# Minibinder design against a TrmB N-terminal domain-containing protein

The target was a transcription regulator TrmB N-terminal domain-containing protein from unclassified Theionarchaea.

Target sequence: MTSDLDKAFIEEFGALSLDIQANELQGKIQMFFRLIKQKVSLKELAETFGVKNQEIDAAMENFRVLGIVEEIHEKGAPVYVFKGYPPEMKEIVELFPERKKKLKSSVKNLQLLVEKARKEGHNVDKYVAVLEAVNQDFGISE

Starting binder: SRFERLRGIVDEFIERHRGTRAGRFAERIRAILDELAPNRDDPEFEAAVERAAEAWARYLFRNFL

The two are predicted to dock like this:
């Protein structure tokens, strides 16, 4: 994590995932993929989040089932590549308006932080791009 | 209807994820919906559909968000 806004994005999605279904680490790792690195080792994730390797492995197995993450091996060690969300996720989110509302609320919270950073003179292009990708993956627009 | 939309999306999910644990979970949801289908006039029908939808939502959001 390299900036306060990076941390805020990661923490927001951790809190969102905890609120929706009690897996804070998965939400943080999803945002890490979107914002920091699309390709990352198991070791780096465990070090970044201060958790055991087996916690990362379990979270990545969940993502692997839907093809959100691909696991490859480099020098005998697991490396994960973020592939994004499948197209049916939009329709699934739409079936559950309370969860959709919580997703929209988190995006709004982050948009406010992005606008504050923009007014302070920071380049926010990557954060805008991340929020656009989230909106598209889950079908949440205004 | 919510029943028909839910069943349609579950069917599509099963097709895309056949052979995975997510696909197998969706097959169990589909079996519940199939059992409910002839009972549309039951006063408990909509509540039962909602319980199936919620079980599927908890599984999906727990594992994939």
């Amino acid at each position: 994590m390299t900036s306060d806004l990076d941390k805020a994005f990661i923490e927001e999605f951790g809190a969102l995932s905890l609120d929706i279904q009690a897996n804070e680490l998965q939400g943080k790792i999803q945002m890490f993929f979107r914002l920091i690195k699309q390709k990352v080792s198991l070791k780096e994730l465990a070090e970044t989040f201060g958790v055991k390797n087996q916690e990362i492995d379990a979270a990545m197995e969940n993502f692997r089932v839907l093809g959100i993450v691909e696991e490859i091996h480099e020098k005998g060690a697991p490396v994960y590549v973020f592939k994004g969300y499948p197209p049916e996720m939009k329709e699934i989110v739409e079936l559950f308006p309370e969860r959709k509302k919580k997703l929209k609320s988190s995006v709004k919270n982050l948009q406010l932080l992005v606008e504050k950073a923009r007014k302070e003179g920071h380049n926010v292009d990557k954060y805008v791009a991340v929020l656009e990708a989230v909106n598209q993956d889950f079908g949440i627009s205004e | 209807s919510r029943f028909e939309r839910l069943r349609g999306i579950v069917d599509e999910f099963i097709e895309r994820h056949r052979g995975t644990r997510a696909g197998r979970f969706a097959e169990r949801i589909r079996a519940i919906l199939d059992e409910l289908a002839p009972n549309r006039d039951d006063p408990e029908f909509e509540a039962a559909v909602e319980r199936a939808a919620e079980a599927w939502a908890r599984y999906l959001f727990r594992n994939f968000l």

All structures and outcomes described here were predicted by computation, and none was measured.

## Trp56Tyr

With Trp56Tyr, the binder's predicted hold on the target loosened. Trp56, in the binder's third helix, had only grazed the target's Ile92, Leu95 and Phe96. The smaller, more polar tyrosine may have suited that hydrophobic patch less well, but the variant could not be placed reliably. The starting binder remained the working design.

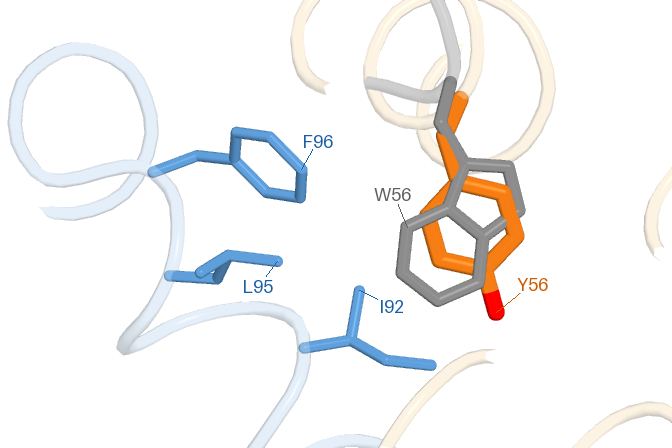
Trp56Tyr near Ile92, Leu95 and Phe96, with the old side chain gray, the new one orange and target residues blue. These views use one predicted model apiece and draw its polar contacts as dashes; the description keeps to bonds found in a majority of the models.

## Arg58Asp/Leu65Phe

With Arg58Asp/Leu65Phe in place, the binder was predicted to bind better. In the third helix, Asp58 formed a salt bridge with the target's Arg99, which the like-charged Arg58 had hardly reached. At the binder's C-terminus, Phe65 kept leucine's packing against the target's Ile20, Leu103 and Phe138 and added Leu16 and Ala22. Either the charge pairing or the fuller pocket could explain the gain, and both mutations entered the working design.

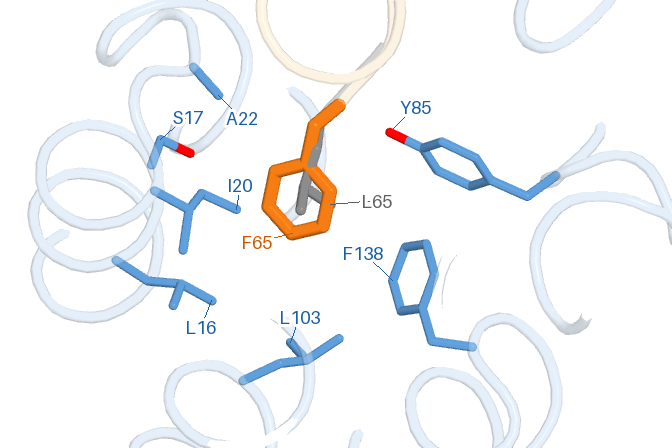
Leu65Phe among the target's Leu16, Ile20, Ala22, Leu103 and Phe138.

## Leu6Ile/Phe61Leu

For Leu6Ile/Phe61Leu, predicted affinity decreased relative to the working design. Ile6, in the first helix, made firmer contact with the target's Leu95. In the third helix, however, Leu61 retained the target's Arg99 but lost Ile20. The ring's longer reach may have been missed, although the mutations were not tested separately. Neither was kept.

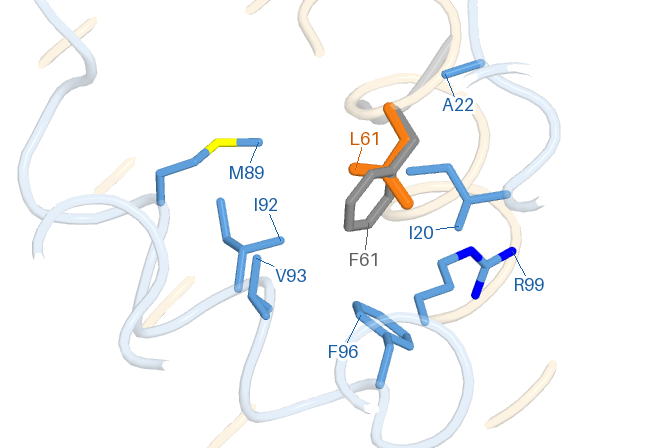
Phe61Leu near the target's Ile20, Phe96 and Arg99.

## Ala22Thr/Arg62Lys

One would expect Ala22Thr/Arg62Lys to bind more weakly than the working design. Thr22, in the second helix, settled against the target's Leu66, and the backbone of Lys62 hydrogen-bonded to the target's Gln26, improving on two marginal contacts. Yet the binder's Asn63 lost its own bond to Gln26, and its Phe64 shifted from the target's Asn62 and Val65 toward Ile68, Tyr85 and Pro86. This rearrangement may have outweighed the gains, and the pair was dropped.

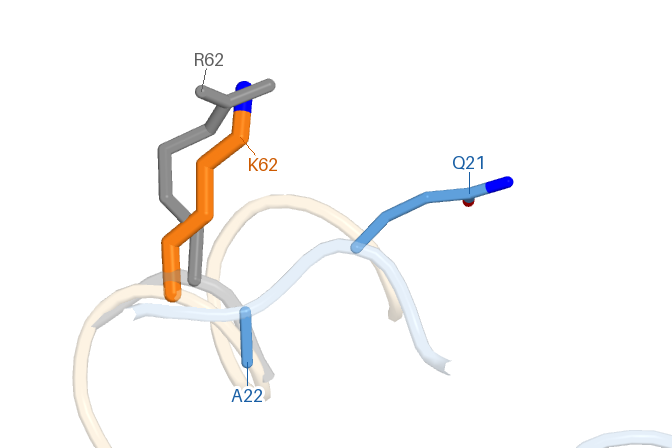
Arg62Lys beside the target's Gln21 and Ala22.

## Phe64Pro

For the Phe64Pro variant, predicted binding deteriorated sharply. Phe64, ending the third helix, had rested on the target's Asn62, Val65 and Leu66, with a backbone hydrogen bond to Tyr85. Proline removed the ring and the backbone NH, and likely distorted the helix end. No dependable binding mode emerged, so Phe64 stayed.

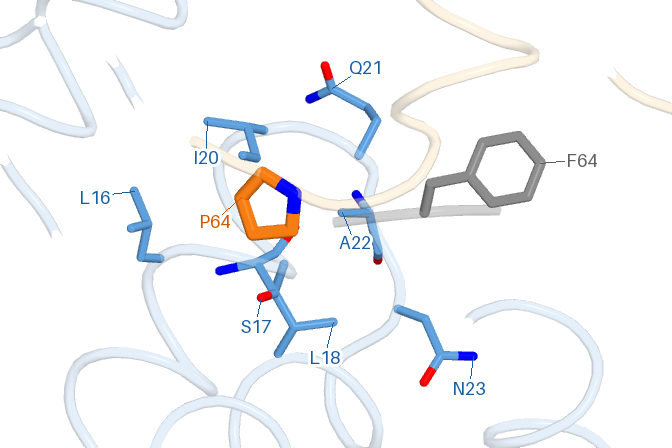
Phe64Pro, laid onto the earlier design's pose, with the target's Leu16, Ile20, Gln21 and Ala22.

## Arg2Asp/Phe61Gln

With Arg2Asp/Phe61Gln, the modelled hold loosened greatly. The binder's Arg2 had hydrogen-bonded to the backbone of the target's Leu95, a donor role that aspartate cannot fill. Glutamine replaced the ring lying against the target's Ile20 and Arg99 with a polar amide. Either could have been costly, but the variant's position was too uncertain to tell, and it was discarded.

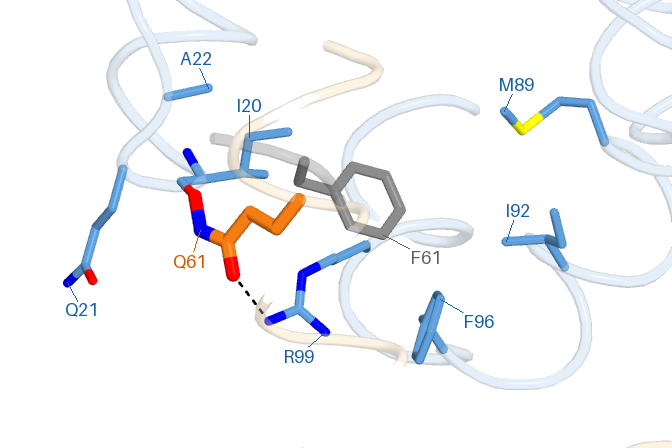
Phe61Gln near the target's Ile20, Ile92, Phe96 and Arg99.

## Phe65Ser

Carrying Phe65Ser, the binder was predicted to bind much worse. A small polar serine could not be expected to fill the pocket lined by the target's Leu16, Ile20, Ala22, Leu103 and Phe138, and no convincing complex was obtained. As a lone mutation, it suggested that the terminal side chain was an anchor. Phe65 was retained.

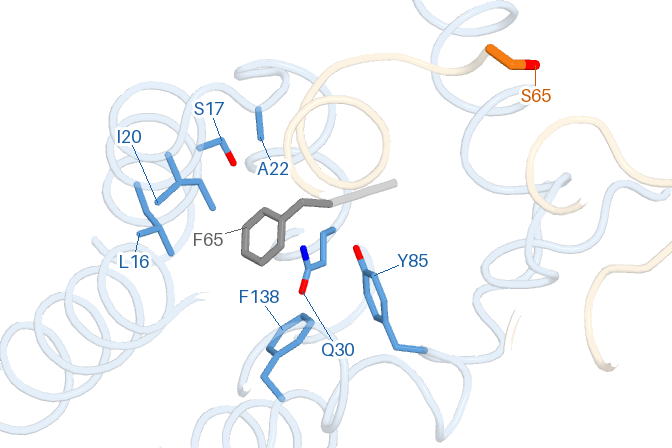
Phe65Ser, laid onto the earlier design's pose, near the target's Leu16, Ile20 and Phe138.

## Arg21Glu

The computed affinity of Arg21Glu fell below that of the working design. Arg21, in the second helix, had hydrogen-bonded to the target's Asn62 and lain against Val65. Glutamate made no lasting contact, perhaps because it was shorter and shared the charge of the target's nearby Glu61. The binder's Phe65 also lost the target's Ala22 and Tyr85. Arg21 stayed.

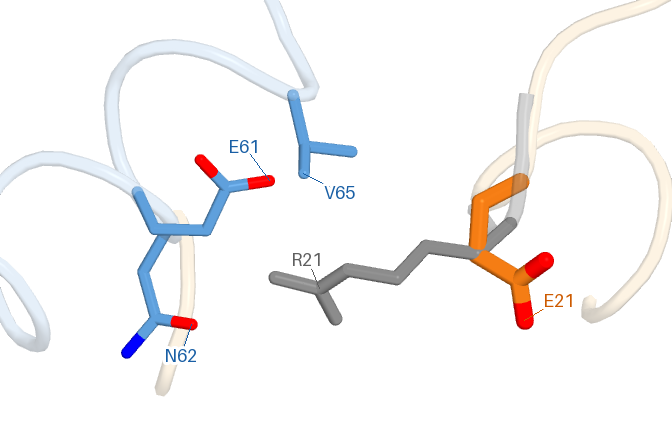
Arg21Glu facing the target's Glu61, Asn62 and Val65.

## Glu12Lys/Phe65Leu

One would expect Glu12Lys/Phe65Leu to bind about as tightly as the working design. In the first helix, Lys12 turned a like-charge encounter with the target's Glu91 into a salt bridge. Leu65 still occupied the hydrophobic pocket but lost the target's Ala22, and its backbone bonds moved from Gln30 and Tyr85 to Ser17 and Gly27. A gain and a loss may have cancelled, or both may have been small. The working design was unchanged.

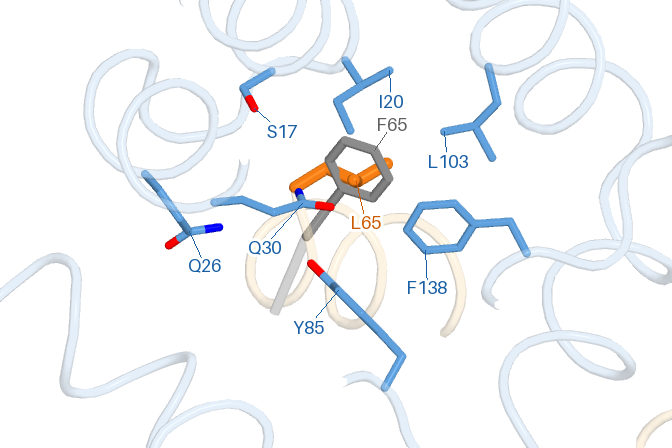
Phe65Leu near the target's Ser17, Ile20, Leu103 and Phe138.

## Glu12Arg/Ala57Gly

For Glu12Arg/Ala57Gly, modelled binding improved. Arg12 replaced the repulsion from the target's Glu91 with a salt bridge. In the third helix, Gly57 gave up alanine's packing on the target's Phe96 but made a backbone hydrogen bond to Arg99, while the binder's Trp56 came to rest on Leu95. Better charge pairing and a closer helix were both possible causes, and both mutations were carried forward.

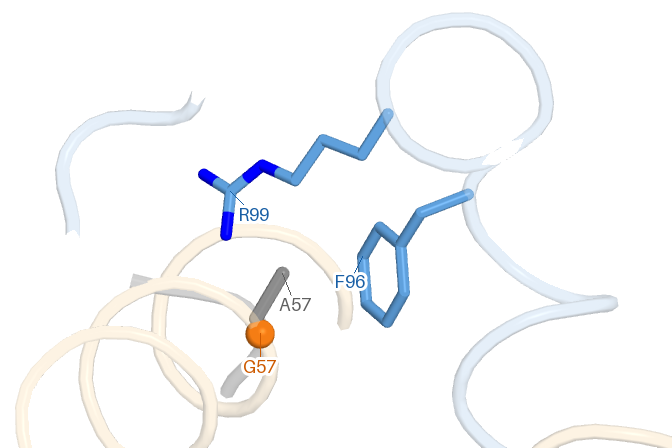
Ala57Gly beside the target's Phe96 and Arg99.

## Arg12Asp/His17Met

With Arg12Asp/His17Met, the predicted hold slackened considerably. Asp12 put a negative charge back beside the target's Glu91. Further along the first helix, Met17 touched the target's Val65 and Leu66 but lost histidine's packing and hydrogen bond with Glu88. The binder's Phe13, Arg21 and Trp56 also shed contacts. Renewed repulsion was a likely contributor, though not isolated, and the pair was rejected.

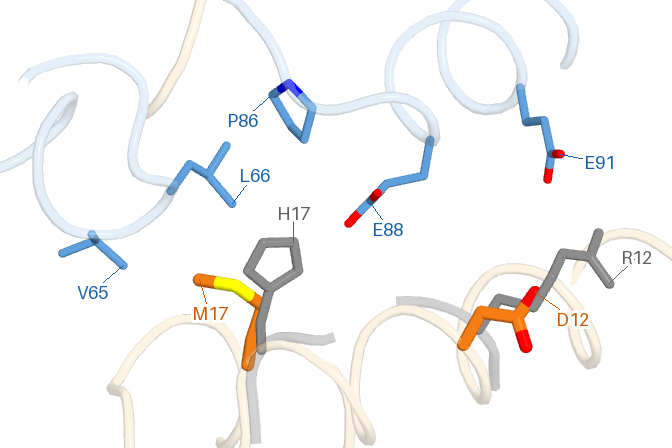
His17Met and Arg12Asp with the target's Val65, Leu66, Glu88 and Glu91.

## Phe13Asn/Phe64Tyr

With Phe13Asn/Phe64Tyr in place, the binder was expected to bind far worse. Asn13, in the first helix, hydrogen-bonded to the target's Glu88 but no longer covered Leu66 and Ile92. Tyr64 left the target's Asn62 and Val65, reached Ile68, Tyr85, Pro86, Met89 and Ile92, and also bonded to Glu88. These additions apparently could not offset the missing ring at 13 or the rearranged C-terminus, where Phe65 lost the target's Leu16 and Ala22. Neither mutation was adopted.

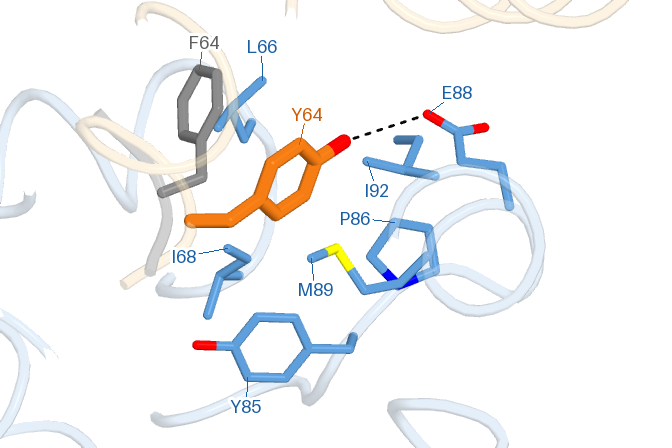
Phe64Tyr among the target's Leu66, Ile68, Tyr85, Pro86, Glu88 and Met89.

## Arg21Tyr/Phe65Thr

For Arg21Tyr/Phe65Thr, modelled affinity dropped far below that of the working design. Tyr21 failed to maintain arginine's contacts with the target's Asn62 and Val65. Thr65 made a backbone bond to the target's Ser17 but lost all the pocket packing. Both positions had already proved sensitive alone, so both may have contributed. The variant was set aside.

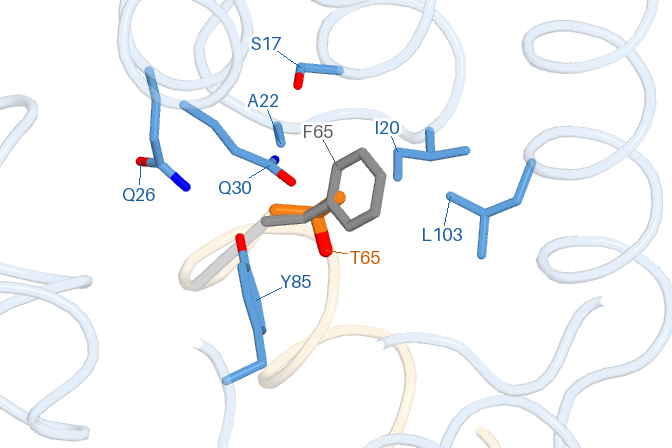
Phe65Thr near the target's Ser17, Ile20, Ala22 and Leu103.

## Arg2Met/Phe65Asn

One would expect Arg2Met/Phe65Asn to bind much more weakly than the working design. Met2 lay against the target's Leu95 instead of hydrogen-bonding to its backbone. Asn65 only brushed the target's Ala22, leaving the pocket unfilled. That echoed serine and threonine at this position and was the likelier cause, though Met2 could have shared in it. Neither was kept.

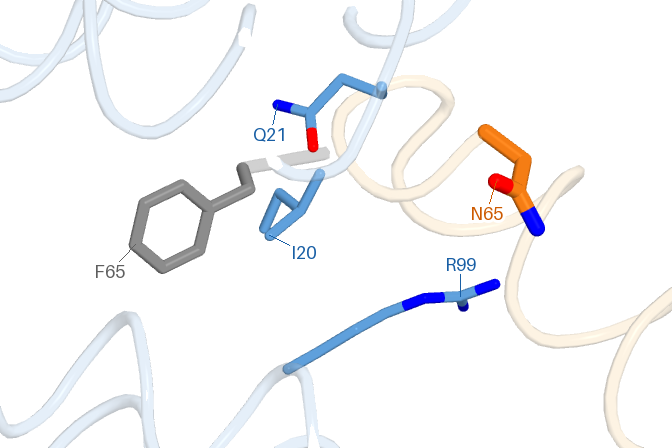
Phe65Asn, with the old binder laid onto the new pose and the target's Ile20, Gln21 and Arg99 drawn.

## His17Phe

For the His17Phe variant, predicted binding improved greatly. Phenylalanine kept the contact with the target's Leu66 and added Pro86, while giving up histidine's packing and hydrogen bond with Glu88. That bond was evidently dispensable, and a nonpolar ring seemed to suit the leucine and proline surface better. Methionine had not reached Pro86, although Asp12 clouded that comparison. Phe17 joined the working design.

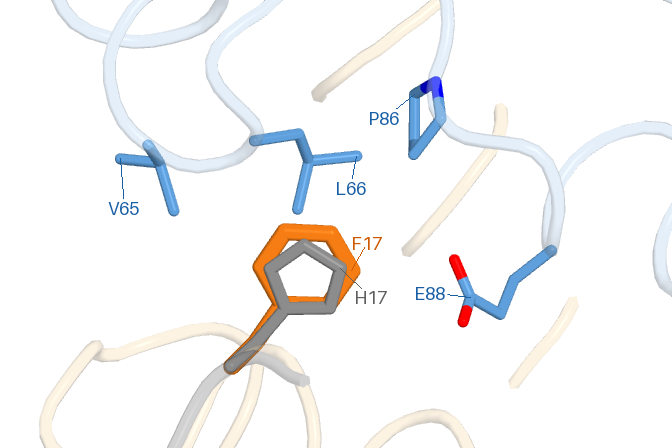
His17Phe near the target's Val65, Leu66, Pro86 and Glu88.

## Arg2Pro/Phe13Met

With Arg2Pro/Phe13Met, the computed hold loosened markedly. Pro2 lost the bond to the backbone of the target's Leu95 and found no stable substitute. Met13 touched the target's Glu88 but left Leu66 and Ile92, as asparagine had. This suggested that the site needed a ring as well as hydrophobicity, though Pro2 may also have been responsible. The pair was dropped.

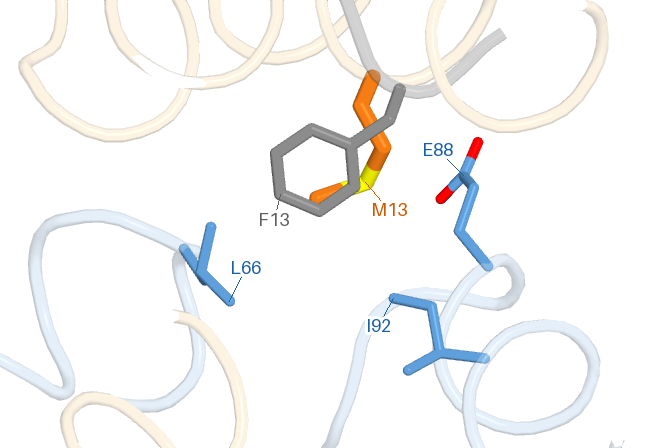
Phe13Met near the target's Leu66, Glu88 and Ile92.

## Ile9His/Leu60Val

Carrying Ile9His/Leu60Val, the binder was predicted to bind better. His9, in the first helix, kept isoleucine's packing on the target's Glu91 and Leu95, added Glu88 and Ile92, and hydrogen-bonded to Glu91. A polar ring may have suited this partly acidic, partly hydrophobic surface. Val60, in the third helix, retained the target's Ile92 and gained Met89, although the binder's Phe64 lost its bond to Tyr85. The two contributions could not be separated, and both mutations were kept.

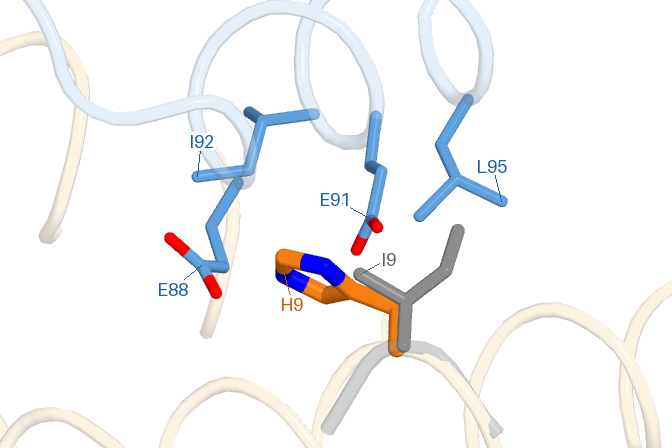
Ile9His against the target's Glu88, Glu91, Ile92 and Leu95.

## The best design

The best design carried Ile9His, Glu12Arg, His17Phe, Ala57Gly, Arg58Asp, Leu60Val and Leu65Phe. It was predicted to bind far better than the starting binder, with a confidently modelled interface.

Final binder: SRFERLRGHVDRFIERFRGTRAGRFAERIRAILDELAPNRDDPEFEAAVERAAEAWGDYVFRNFF

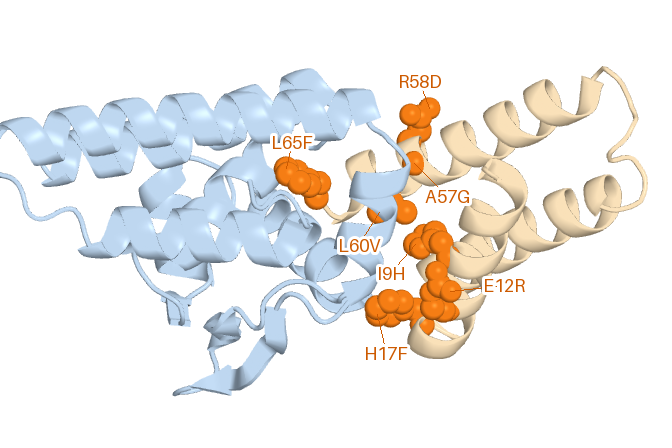
The whole final complex, with the target pale blue, the binder pale orange and side chains that differ from the start shown as orange spheres.

## What the target wants from a binder

The predictions favored large hydrophobic side chains at the binder's C-terminus. Position 65 needed phenylalanine or leucine to fill the pocket formed by the target's Leu16, Ile20, Leu103 and Phe138. Phe61 spanned the target's Ile20, Ile92, Val93, Phe96 and Arg99, and Phe64 covered Asn62, Val65 and Leu66. In the first helix, aromatic rings were preferred at 13 and 17, both against the target's Leu66. Phe17, which also reached Pro86, was the only gain traced to a single mutation.

Around this core, the predictions favored complementary polar groups: binder Arg12 and His9 facing the target's Glu91, binder Asp58 facing Arg99, and binder Arg21 reaching Asn62. The binder's Arg16 paired with the target's Glu88 but was never varied. Support for His9, Arg12, Asp58, Gly57 and Val60 came only from paired mutations, as did the case for keeping Arg2, Phe13 and Phe61.

The predictions disfavored small polar residues at binder position 65, proline at 64, tyrosine at 56, glutamate at 21 and, less directly, acidic residues at 12. New hydrogen bonds did not rescue variants that gave up the main hydrophobic contacts.